# Fitting a minibinder to a Polaribacter DUF4168 protein

The target is a DUF4168 domain-containing protein from Polaribacter, or possibly one domain of it: MKKVVLLVFIVLISLSTYSQKRFETAAKTTVEKMQKVISISEAEAEAIYKVELNSNKKRAEVRKENAGNKTEIQALMKEINQDKFQEIRKIIGKKKFQEWSSFLKEERSKK

The starting binder has 86 residues: DFKAIREAAKEFDDPEVVKIIEKIFYLYENIDDPKKAISIFEKMRSDAEKKLANGSSNKLAAKFAIMLLTLIISDLKIEDEALNDN

Backbone model:
């Protein structure tokens, strides 16, 4: 009993570590793509990375907290993504944000 | 940390449990595509379920593998969905 509980606890901690790593990689990939599409400074890239990482973690949190409530999940995902884009617009400004948004719209249409 | 999981697993006094844990977390750390990882882990869970149903001599190891794989598959599915929402 005690040994099993300890092992489960350590497994849960380790799963959180691997999840964090995957969310970090996804955020880094988005920033690297953005750097190729628009001109952003190193400081802007770092700020955007933090916004993307936080958004990735929040979406996973919301899915865990609201499992089984598909309508609520969809509404919260929309809100989280809208907040993310507002934060990015504040960082890079209106013109660069419009360029990035246009790239994303075009990328989605190819699907 | 994979090292911490390996050390904790040794407390079970069951080398088959230790080997299963090491294999699962090695794959978890080294497969980049969550969809591929989920597919592999679902097959491993099915294999363990078959061993348990067939009266495997080490039922503890099979039950532990099923439990651990279920947790990892659930977590990977949530992660994959969260990243696809972006």
């Amino acid at each position: 009993m005690k040994k099993v509980v300890l092992l489960v606890f350590i497994v849960l901690i380790s799963l959180s570590t691997y999840s964090q790593k995957r969310f970090e990689t996804a955020a880094k990939t988005t920033v690297e793509k953005m750097q190729k599409v628009i001109s952003i400074s190193e400081a802007e890239a770092e700020a955007i990375y933090k916004v993307e990482l936080n958004s990735n973690k929040k979406r996973a949190e919301v899915r865990k907290e609201n499992a089984g409530n598909k309508t609520e999940i969809q509404a919260l995902m929309k809100e989280i993504n809208q907040d993310k884009f507002q934060e990015i617009r504040k960082i890079i400004g209106k013109k660069k944000f419009q360029e990035w948004s246009s790239f994303l719209k075009e990328e989605r249409s190819k699907k | 940390d994979f090292k911490a999981i390996r050390e904790a697993a040794k407390e079970f006094d069951d080398p088959e449990v230790v080997k299963i844990i090491e294999k699962i977390f090695y794959l978890y750390e080294n497969i980049d595509d969550p969809k591929k990882a989920i597919s592999i882990f679902e097959k491993m869970r099915s294999d363990a379920e078959k061993k348990l149903a067939n009266g495997s001599s080490n039922k503890l190891a099979a039950k532990f593998a099923i439990m651990l794989l279920t947790l990892i598959i659930s977590d990977l599915k949530i992660e994959d969905e969260a990243l696809n929402d972006n």

The site is helical. On the target, a greasy stretch from Val4 to Leu15 leads to Tyr18, Ser19, Arg22 and Phe23, beside a basic patch of Arg59, Arg63 and Lys64. All structures here are computer models, and every binding outcome is a prediction drawn from them, not a measurement.

Each round mutates the working design, the best so far, which is at first the starting binder.

## The binder's tail and the basic patch

Q: Binder Ile31 grazes target Arg22. Binder Asp85, in the tail, forms a salt bridge with target Arg63 and touches Arg59, Met77 and Asn81. What does I31Y/D85S do?

A: It is predicted to be harmful, and the binder finds no reliable placement. Serine cannot keep the salt bridge, but the tyrosine could equally be responsible.

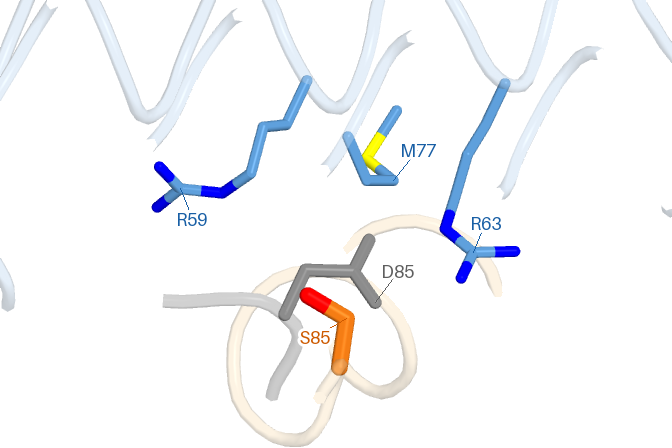
D85S overlaid on the earlier pose near target Arg59, Arg63 and Met77, with the old side chain gray, the new one orange and target residues blue. The close-ups each come from a single predicted structure, whose polar contacts are dashed; some don't hold up in repeat predictions, and the text doesn't count them.

Q: Binder Phe2 brushes target Tyr18, while binder Ala82 sits against target Arg59 and Ala60, its backbone hydrogen-bonded to Arg59. How does F2Y/A82L fare?

A: This is a predicted loss, with no dependable docking. Leucine may be too large where the helices meet so closely.

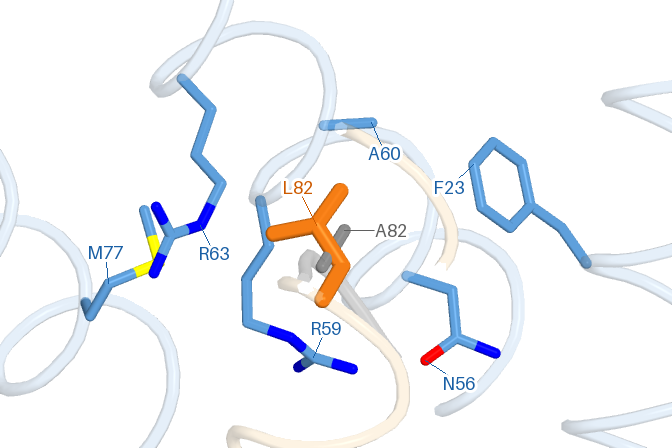
A82L overlaid on the earlier pose near target Arg59, Ala60 and Arg63.

Q: Binder Leu83 nestles against target Phe23, Ala26 and Asn56. What if it turns aromatic in F2Y/L83F, which again alters the binder's light touch on target Tyr18?

A: Another predicted loss follows, and the complex is uncertain. The ring may crowd its neighbors, though F2Y, shared with the previous round, could explain both results.

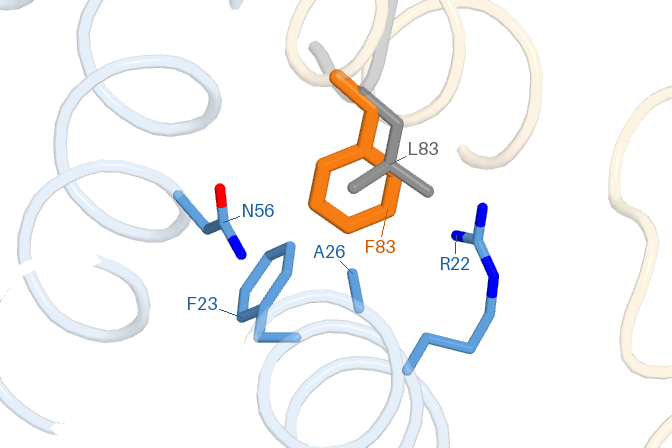
L83F with target Arg22, Phe23, Ala26 and Asn56.

Q: L83V/D85K shortens that leucine and reverses the charge facing target Arg63. What happens?

A: The pair is predicted to be harmless, but is not kept. Binder Val83 has no lasting contact, and Lys85 only skims target Asn81. The binder shifts, bringing its Ile21 against target Val11 and its Phe25 against target Ser14, which may compensate.

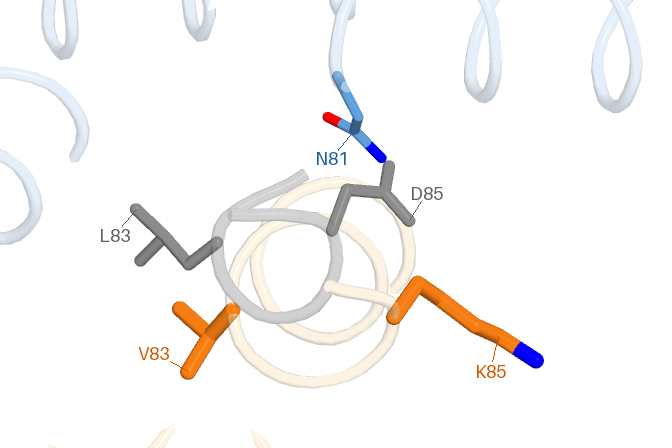
L83V/D85K near target Asn81, with the old binder overlaid on the new pose.

Q: I31E/A82D puts acids where the binder grazes target Arg22 and rests on Arg59 and Ala60. How does it do?

A: It is predicted to be harmful, leaving no trustworthy pose. Opposite charges attract, but an aspartate in alanine's tight spot may have to shed water without reaching a partner.

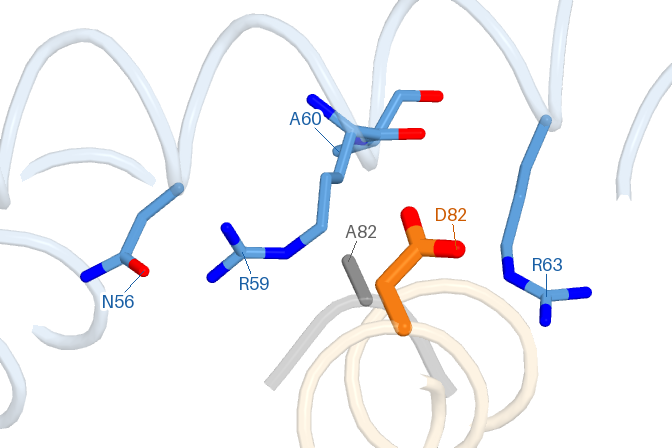
A82D overlaid on the earlier pose near target Asn56, Arg59, Ala60 and Arg63.

Q: Binder Ile78 lies against target Ala60 and Lys64, and binder Leu83 against target Phe23, Ala26 and Asn56. What comes of I78M/L83W?

A: The result is a predicted loss, without a settled complex. Like phenylalanine, tryptophan may overfill position 83, although methionine's part is unknown.

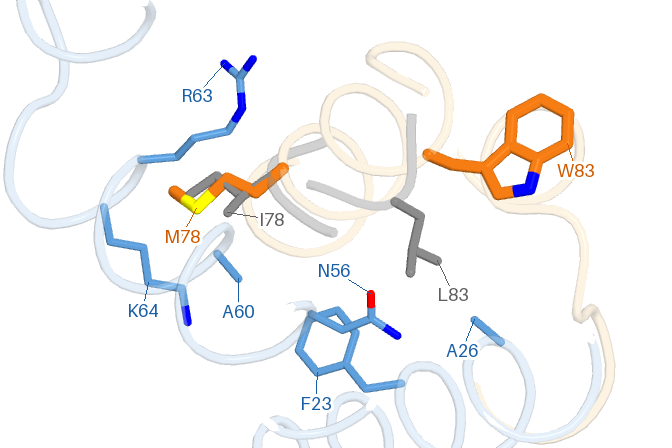
I78M/L83W overlaid on the earlier pose near target Phe23, Ala26, Asn56, Ala60, Arg63 and Lys64.

## Along the target's first helix

Q: Binder Phe25 touches target Val11. What does F25W/I78D do, given that it also changes the isoleucine on target Ala60 and Lys64?

A: The prediction is essentially unchanged, so the working design stays. Binder Trp25 spreads over target Ser14, Leu15 and Tyr18, while binder Asp78 hardly reaches Arg63 and Lys64. Added packing at one end may offset lost packing at the other.

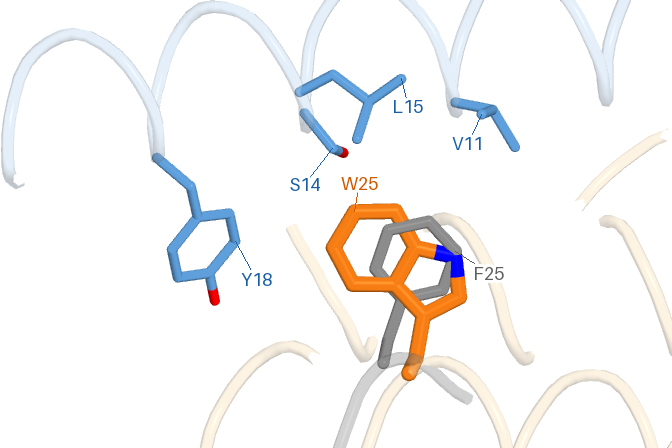
F25W with target Val11, Ser14, Leu15 and Tyr18.

Q: Binder Leu76 just reaches target Arg22, and binder Asp85 pairs with target Arg63. How does L76Q/D85T turn out?

A: It brings a predicted loss and no clear binding mode. Glutamine may disturb the binder's own packing. Lost charge alone is a weak explanation, since the design with Lys85 held level.

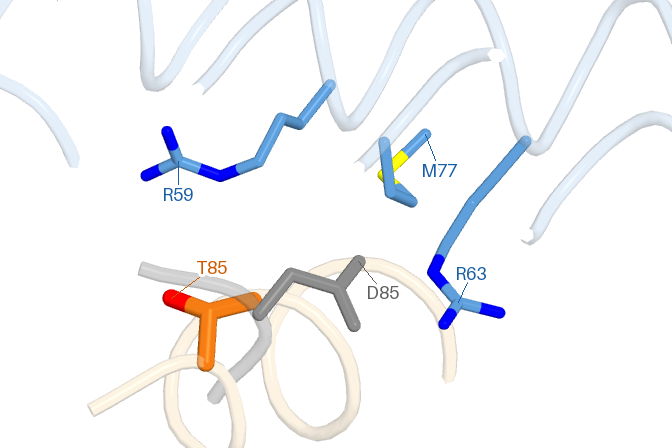
D85T overlaid on the earlier pose near target Arg59, Arg63 and Met77.

Q: Binder Tyr28 contacts target Leu15 and Tyr18 and hydrogen-bonds to Arg22. Binder Asp85 still pairs with target Arg63. What about Y28L/D85W?

A: This is a large predicted gain, and it becomes the working design. In a shifted pose, binder Leu28 fits against target Ser14, Leu15 and Tyr18, and binder Trp85 covers target Arg59, Met77, Lys78 and Asn81. A broad ring suits methionine and the long carbon stems of basic residues, so buried surface probably outweighs the lost polar bonds. Neither mutation can be credited alone.

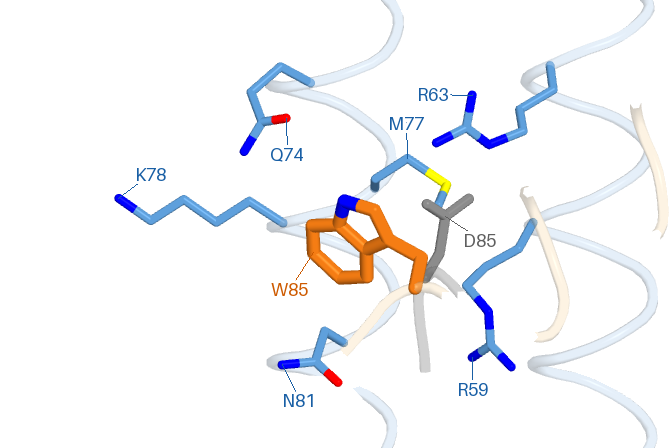
D85W with target Arg59, Arg63, Gln74, Met77, Lys78 and Asn81.

Q: Binder Glu22 has no regular partner on the target, and binder Asp33 brushes target Tyr18. What does E22M/D33F change?

A: It is predicted to be harmful. Neither new residue adds contact, and binder Pro34 leaves target Tyr18. The extra greasy surface probably stays exposed to water.

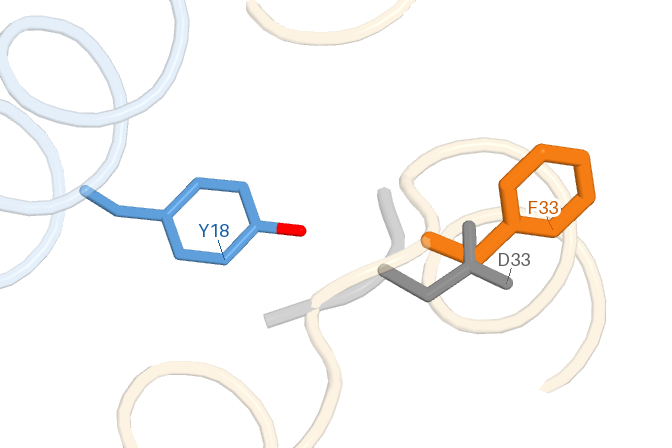
D33F beside target Tyr18.

## Around target Arg22 and Phe23

Q: Binder Glu79 hydrogen-bonds to target Ser19, touches Phe23 and forms salt bridges with Arg22 and Lys64. Binder Leu83 now meets target Arg22, Phe23, Ala26 and Asn56. How does E79W/L83D fare?

A: A large predicted loss results, with no credible docking. Tryptophan may not fit, and aspartate puts charge against a largely nonpolar surface.

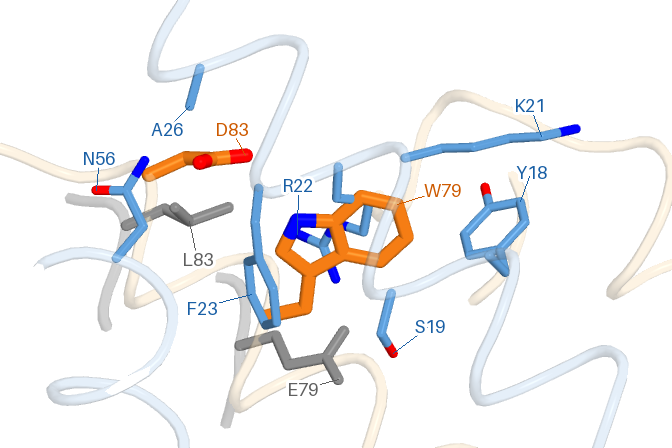
E79W/L83D overlaid on the earlier pose near target Ser19, Arg22, Phe23, Ala26 and Asn56.

Q: Binder Phe12 lightly touches target Val4. What happens when F12L/L83V trims both it and the leucine beside target Phe23?

A: The mutations are predicted to be harmless and are left behind. Binder Leu12 skims target Lys2 and Val4, and binder Val83 retains target Phe23, Ala26 and Asn56. A smaller aliphatic residue seems adequate at 83.

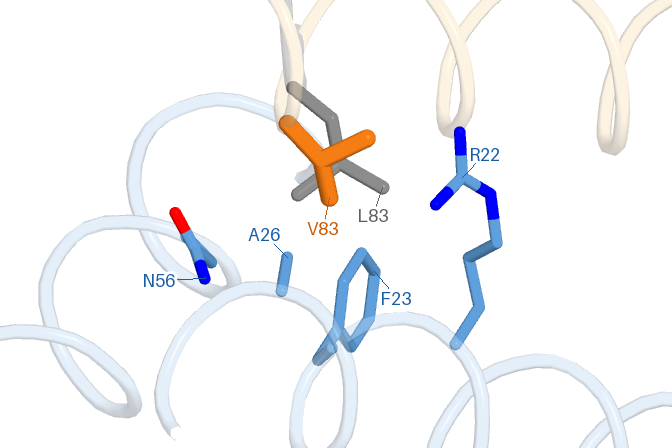
L83V with target Arg22, Phe23, Ala26 and Asn56.

Q: E79A/A82G shrinks the binder's glutamate between target Ser19, Arg22 and Lys64, and its alanine against target Arg59 and Ala60. What is the effect?

A: It is a predicted loss. Binder Ala79 touches only target Phe23, and binder Gly82 keeps just the backbone bond to target Arg59. Both give up packing, and glycine may also loosen the helix.

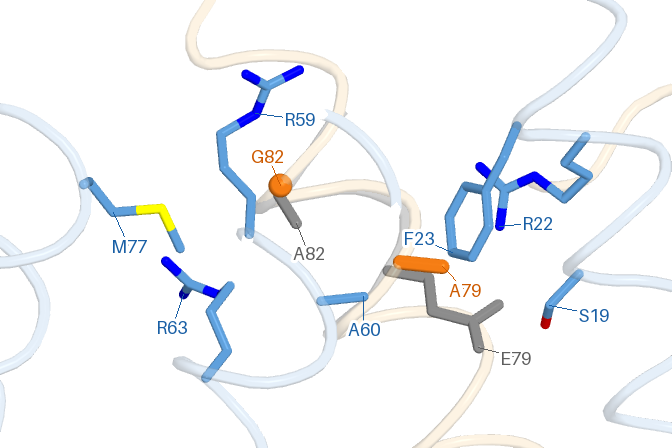
E79A/A82G with target Ser19, Arg22, Phe23, Arg59 and Ala60.

Q: Binder Ala37 grazes target Tyr18, and binder Glu79 holds its hydrogen bond and salt bridges. Where does A37M/E79V lead?

A: It is predicted to be helpful and becomes the working design. Binder Met37 reaches target Tyr18, binder Val79 sits against target Ser19 and Phe23, and binder Asp32 takes over the salt bridge to target Arg22. Valine may fill the space better than alanine without tryptophan's bulk, though the two mutations share the result.

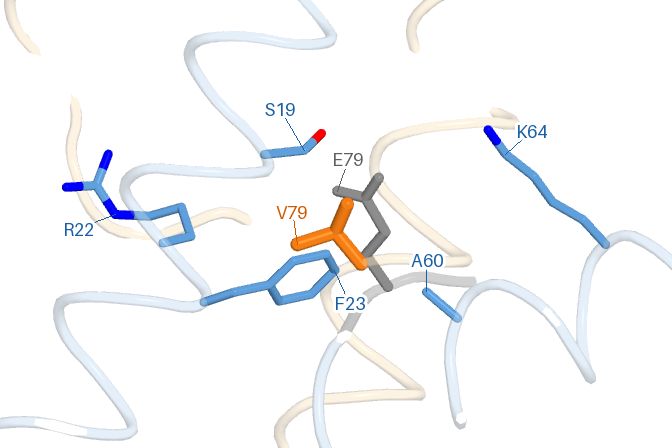
E79V with target Ser19, Arg22, Phe23, Ala60 and Lys64.

## The greasy stretch and its neighbors

Q: Binder Ile5 leans on target Ile10, and binder Met37 on target Tyr18. What does I5V/M37V do?

A: There is no real predicted change, and the working design stands. Binder Val5 loses steady contact and Val37 only brushes target Tyr18, suggesting that neither original contact matters much.

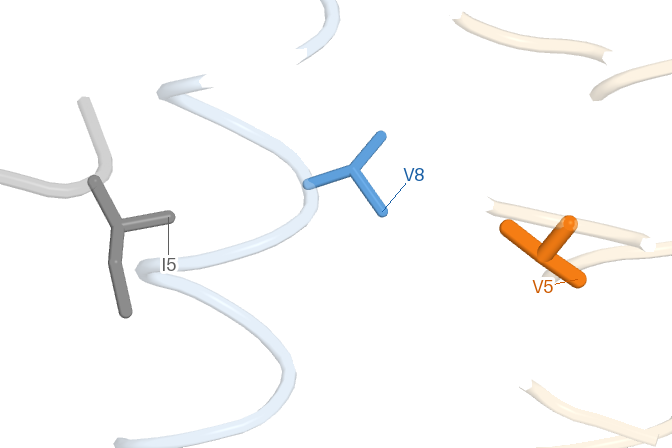
I5V near target Val8, with the old binder overlaid on the new pose.

Q: Binder Glu11 skims target Lys3, and binder Ile21 rests on target Leu7. How do the aromatics of E11Y/I21F fare?

A: They are predicted to be harmless, and are not adopted. Binder Tyr11 finds no steady partner, while Phe21 spans target Leu7, Val8 and Val11. Binder Leu68 loses target Val11, so packing may simply be redistributed.

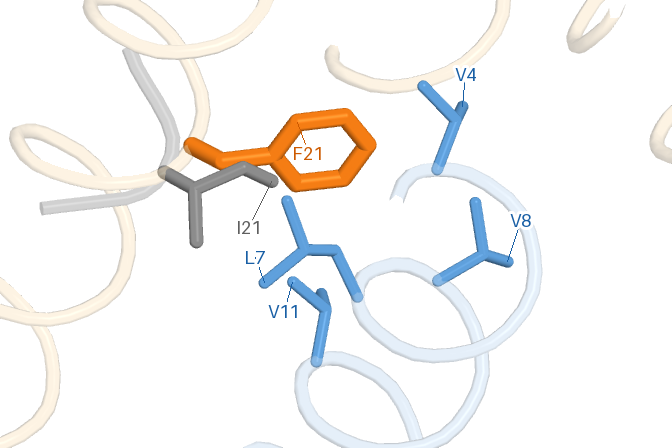
I21F with target Val4, Leu7, Val8 and Val11.

Q: Binder Val79 contacts target Ser19 and Phe23, and binder Leu83 contacts target Arg22, Phe23 and Asn56. What follows from V79Y/L83D?

A: The predicted loss is large, and the binder has no convincing position. As with E79W/L83D, an aromatic at 79 accompanies an acid at 83, so either or both could be at fault.

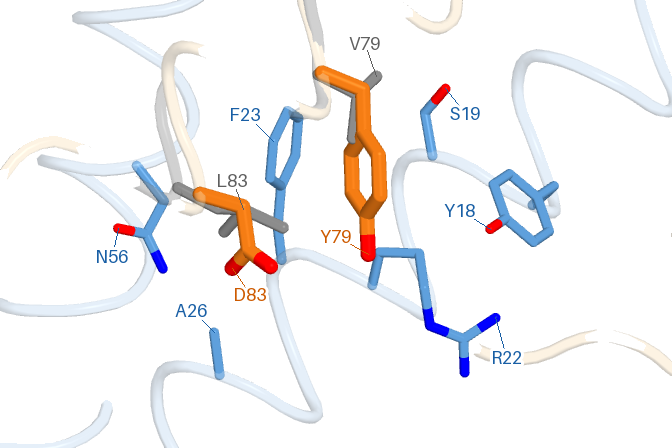
V79Y/L83D overlaid on the earlier pose near target Ser19, Arg22, Phe23 and Asn56.

Q: What if I5A/M37A puts alanine at the binder positions touching target Ile10 and Tyr18?

A: This gives a predicted gain and is kept. Binder Ala5 still meets target Ile10, and Ala37, the starting residue, only grazes target Tyr18. Binder Ile31 regains a backbone hydrogen bond to target Tyr18, and binder Phe64 meets target Leu7. Less bulk may let the helices settle, but the contacts do not clearly explain why alanines outdo valines.

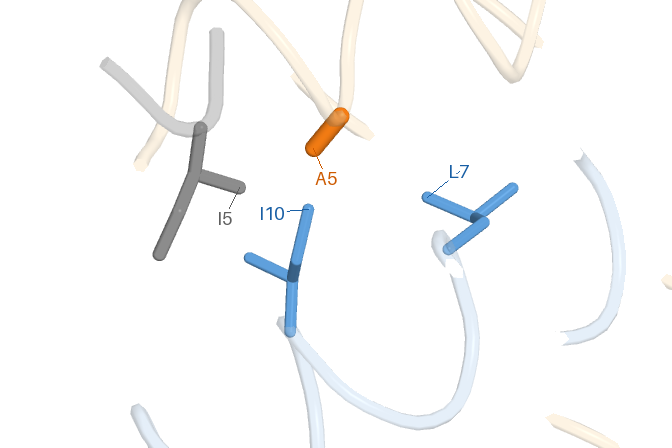
I5A near target Leu7 and Ile10, with the old binder overlaid on the new pose.

## What this target wants

The best design carries I5A/Y28L/E79V/D85W, a large predicted gain over the start, with a confidently modeled interface: DFKAAREAAKEFDDPEVVKIIEKIFYLLENIDDPKKAISIFEKMRSDAEKKLANGSSNKLAAKFAIMLLTLIISDLKIVDEALNWN

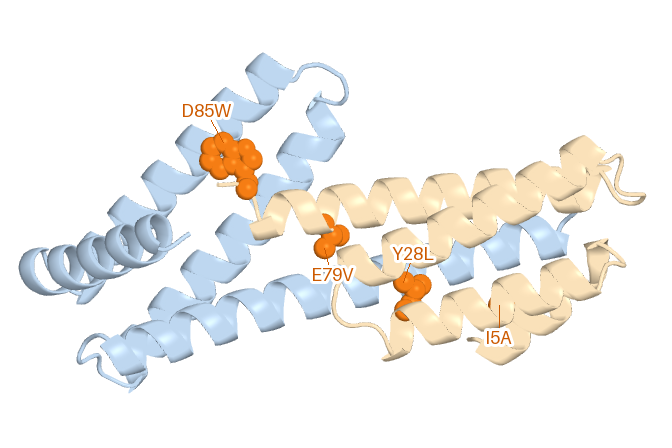
The final complex, with the target pale blue, the binder pale orange and side chains that differ from the start as orange spheres.

The predictions favor nonpolar cover for the target's stretch from Val4 to Leu15, supplied by binder Phe12, Ile21, Phe25, Phe64, Leu68, Leu71 and Ile72. Leucine at binder position 28 fits by target Tyr18, and alanine suffices at 5 and 37.

Beside target Phe23, they favor modest aliphatic residues: valine at binder position 79, and leucine or valine at 83. Alanine suits 82, close against target Arg59 and Ala60, and tryptophan at 85 offers a broad face to target Met77, Lys78 and Asn81. Salt bridges remain from binder Glu11, Asp32, Asp75 and Glu81 to target Lys3, Arg22, Lys64 and Arg63, respectively.

The predictions discourage aromatics at binder positions 79 and 83, aspartate at 83, replacing Ala82, and greasy residues that find no partner. Because every round changed two positions, these preferences are inferences from pairs.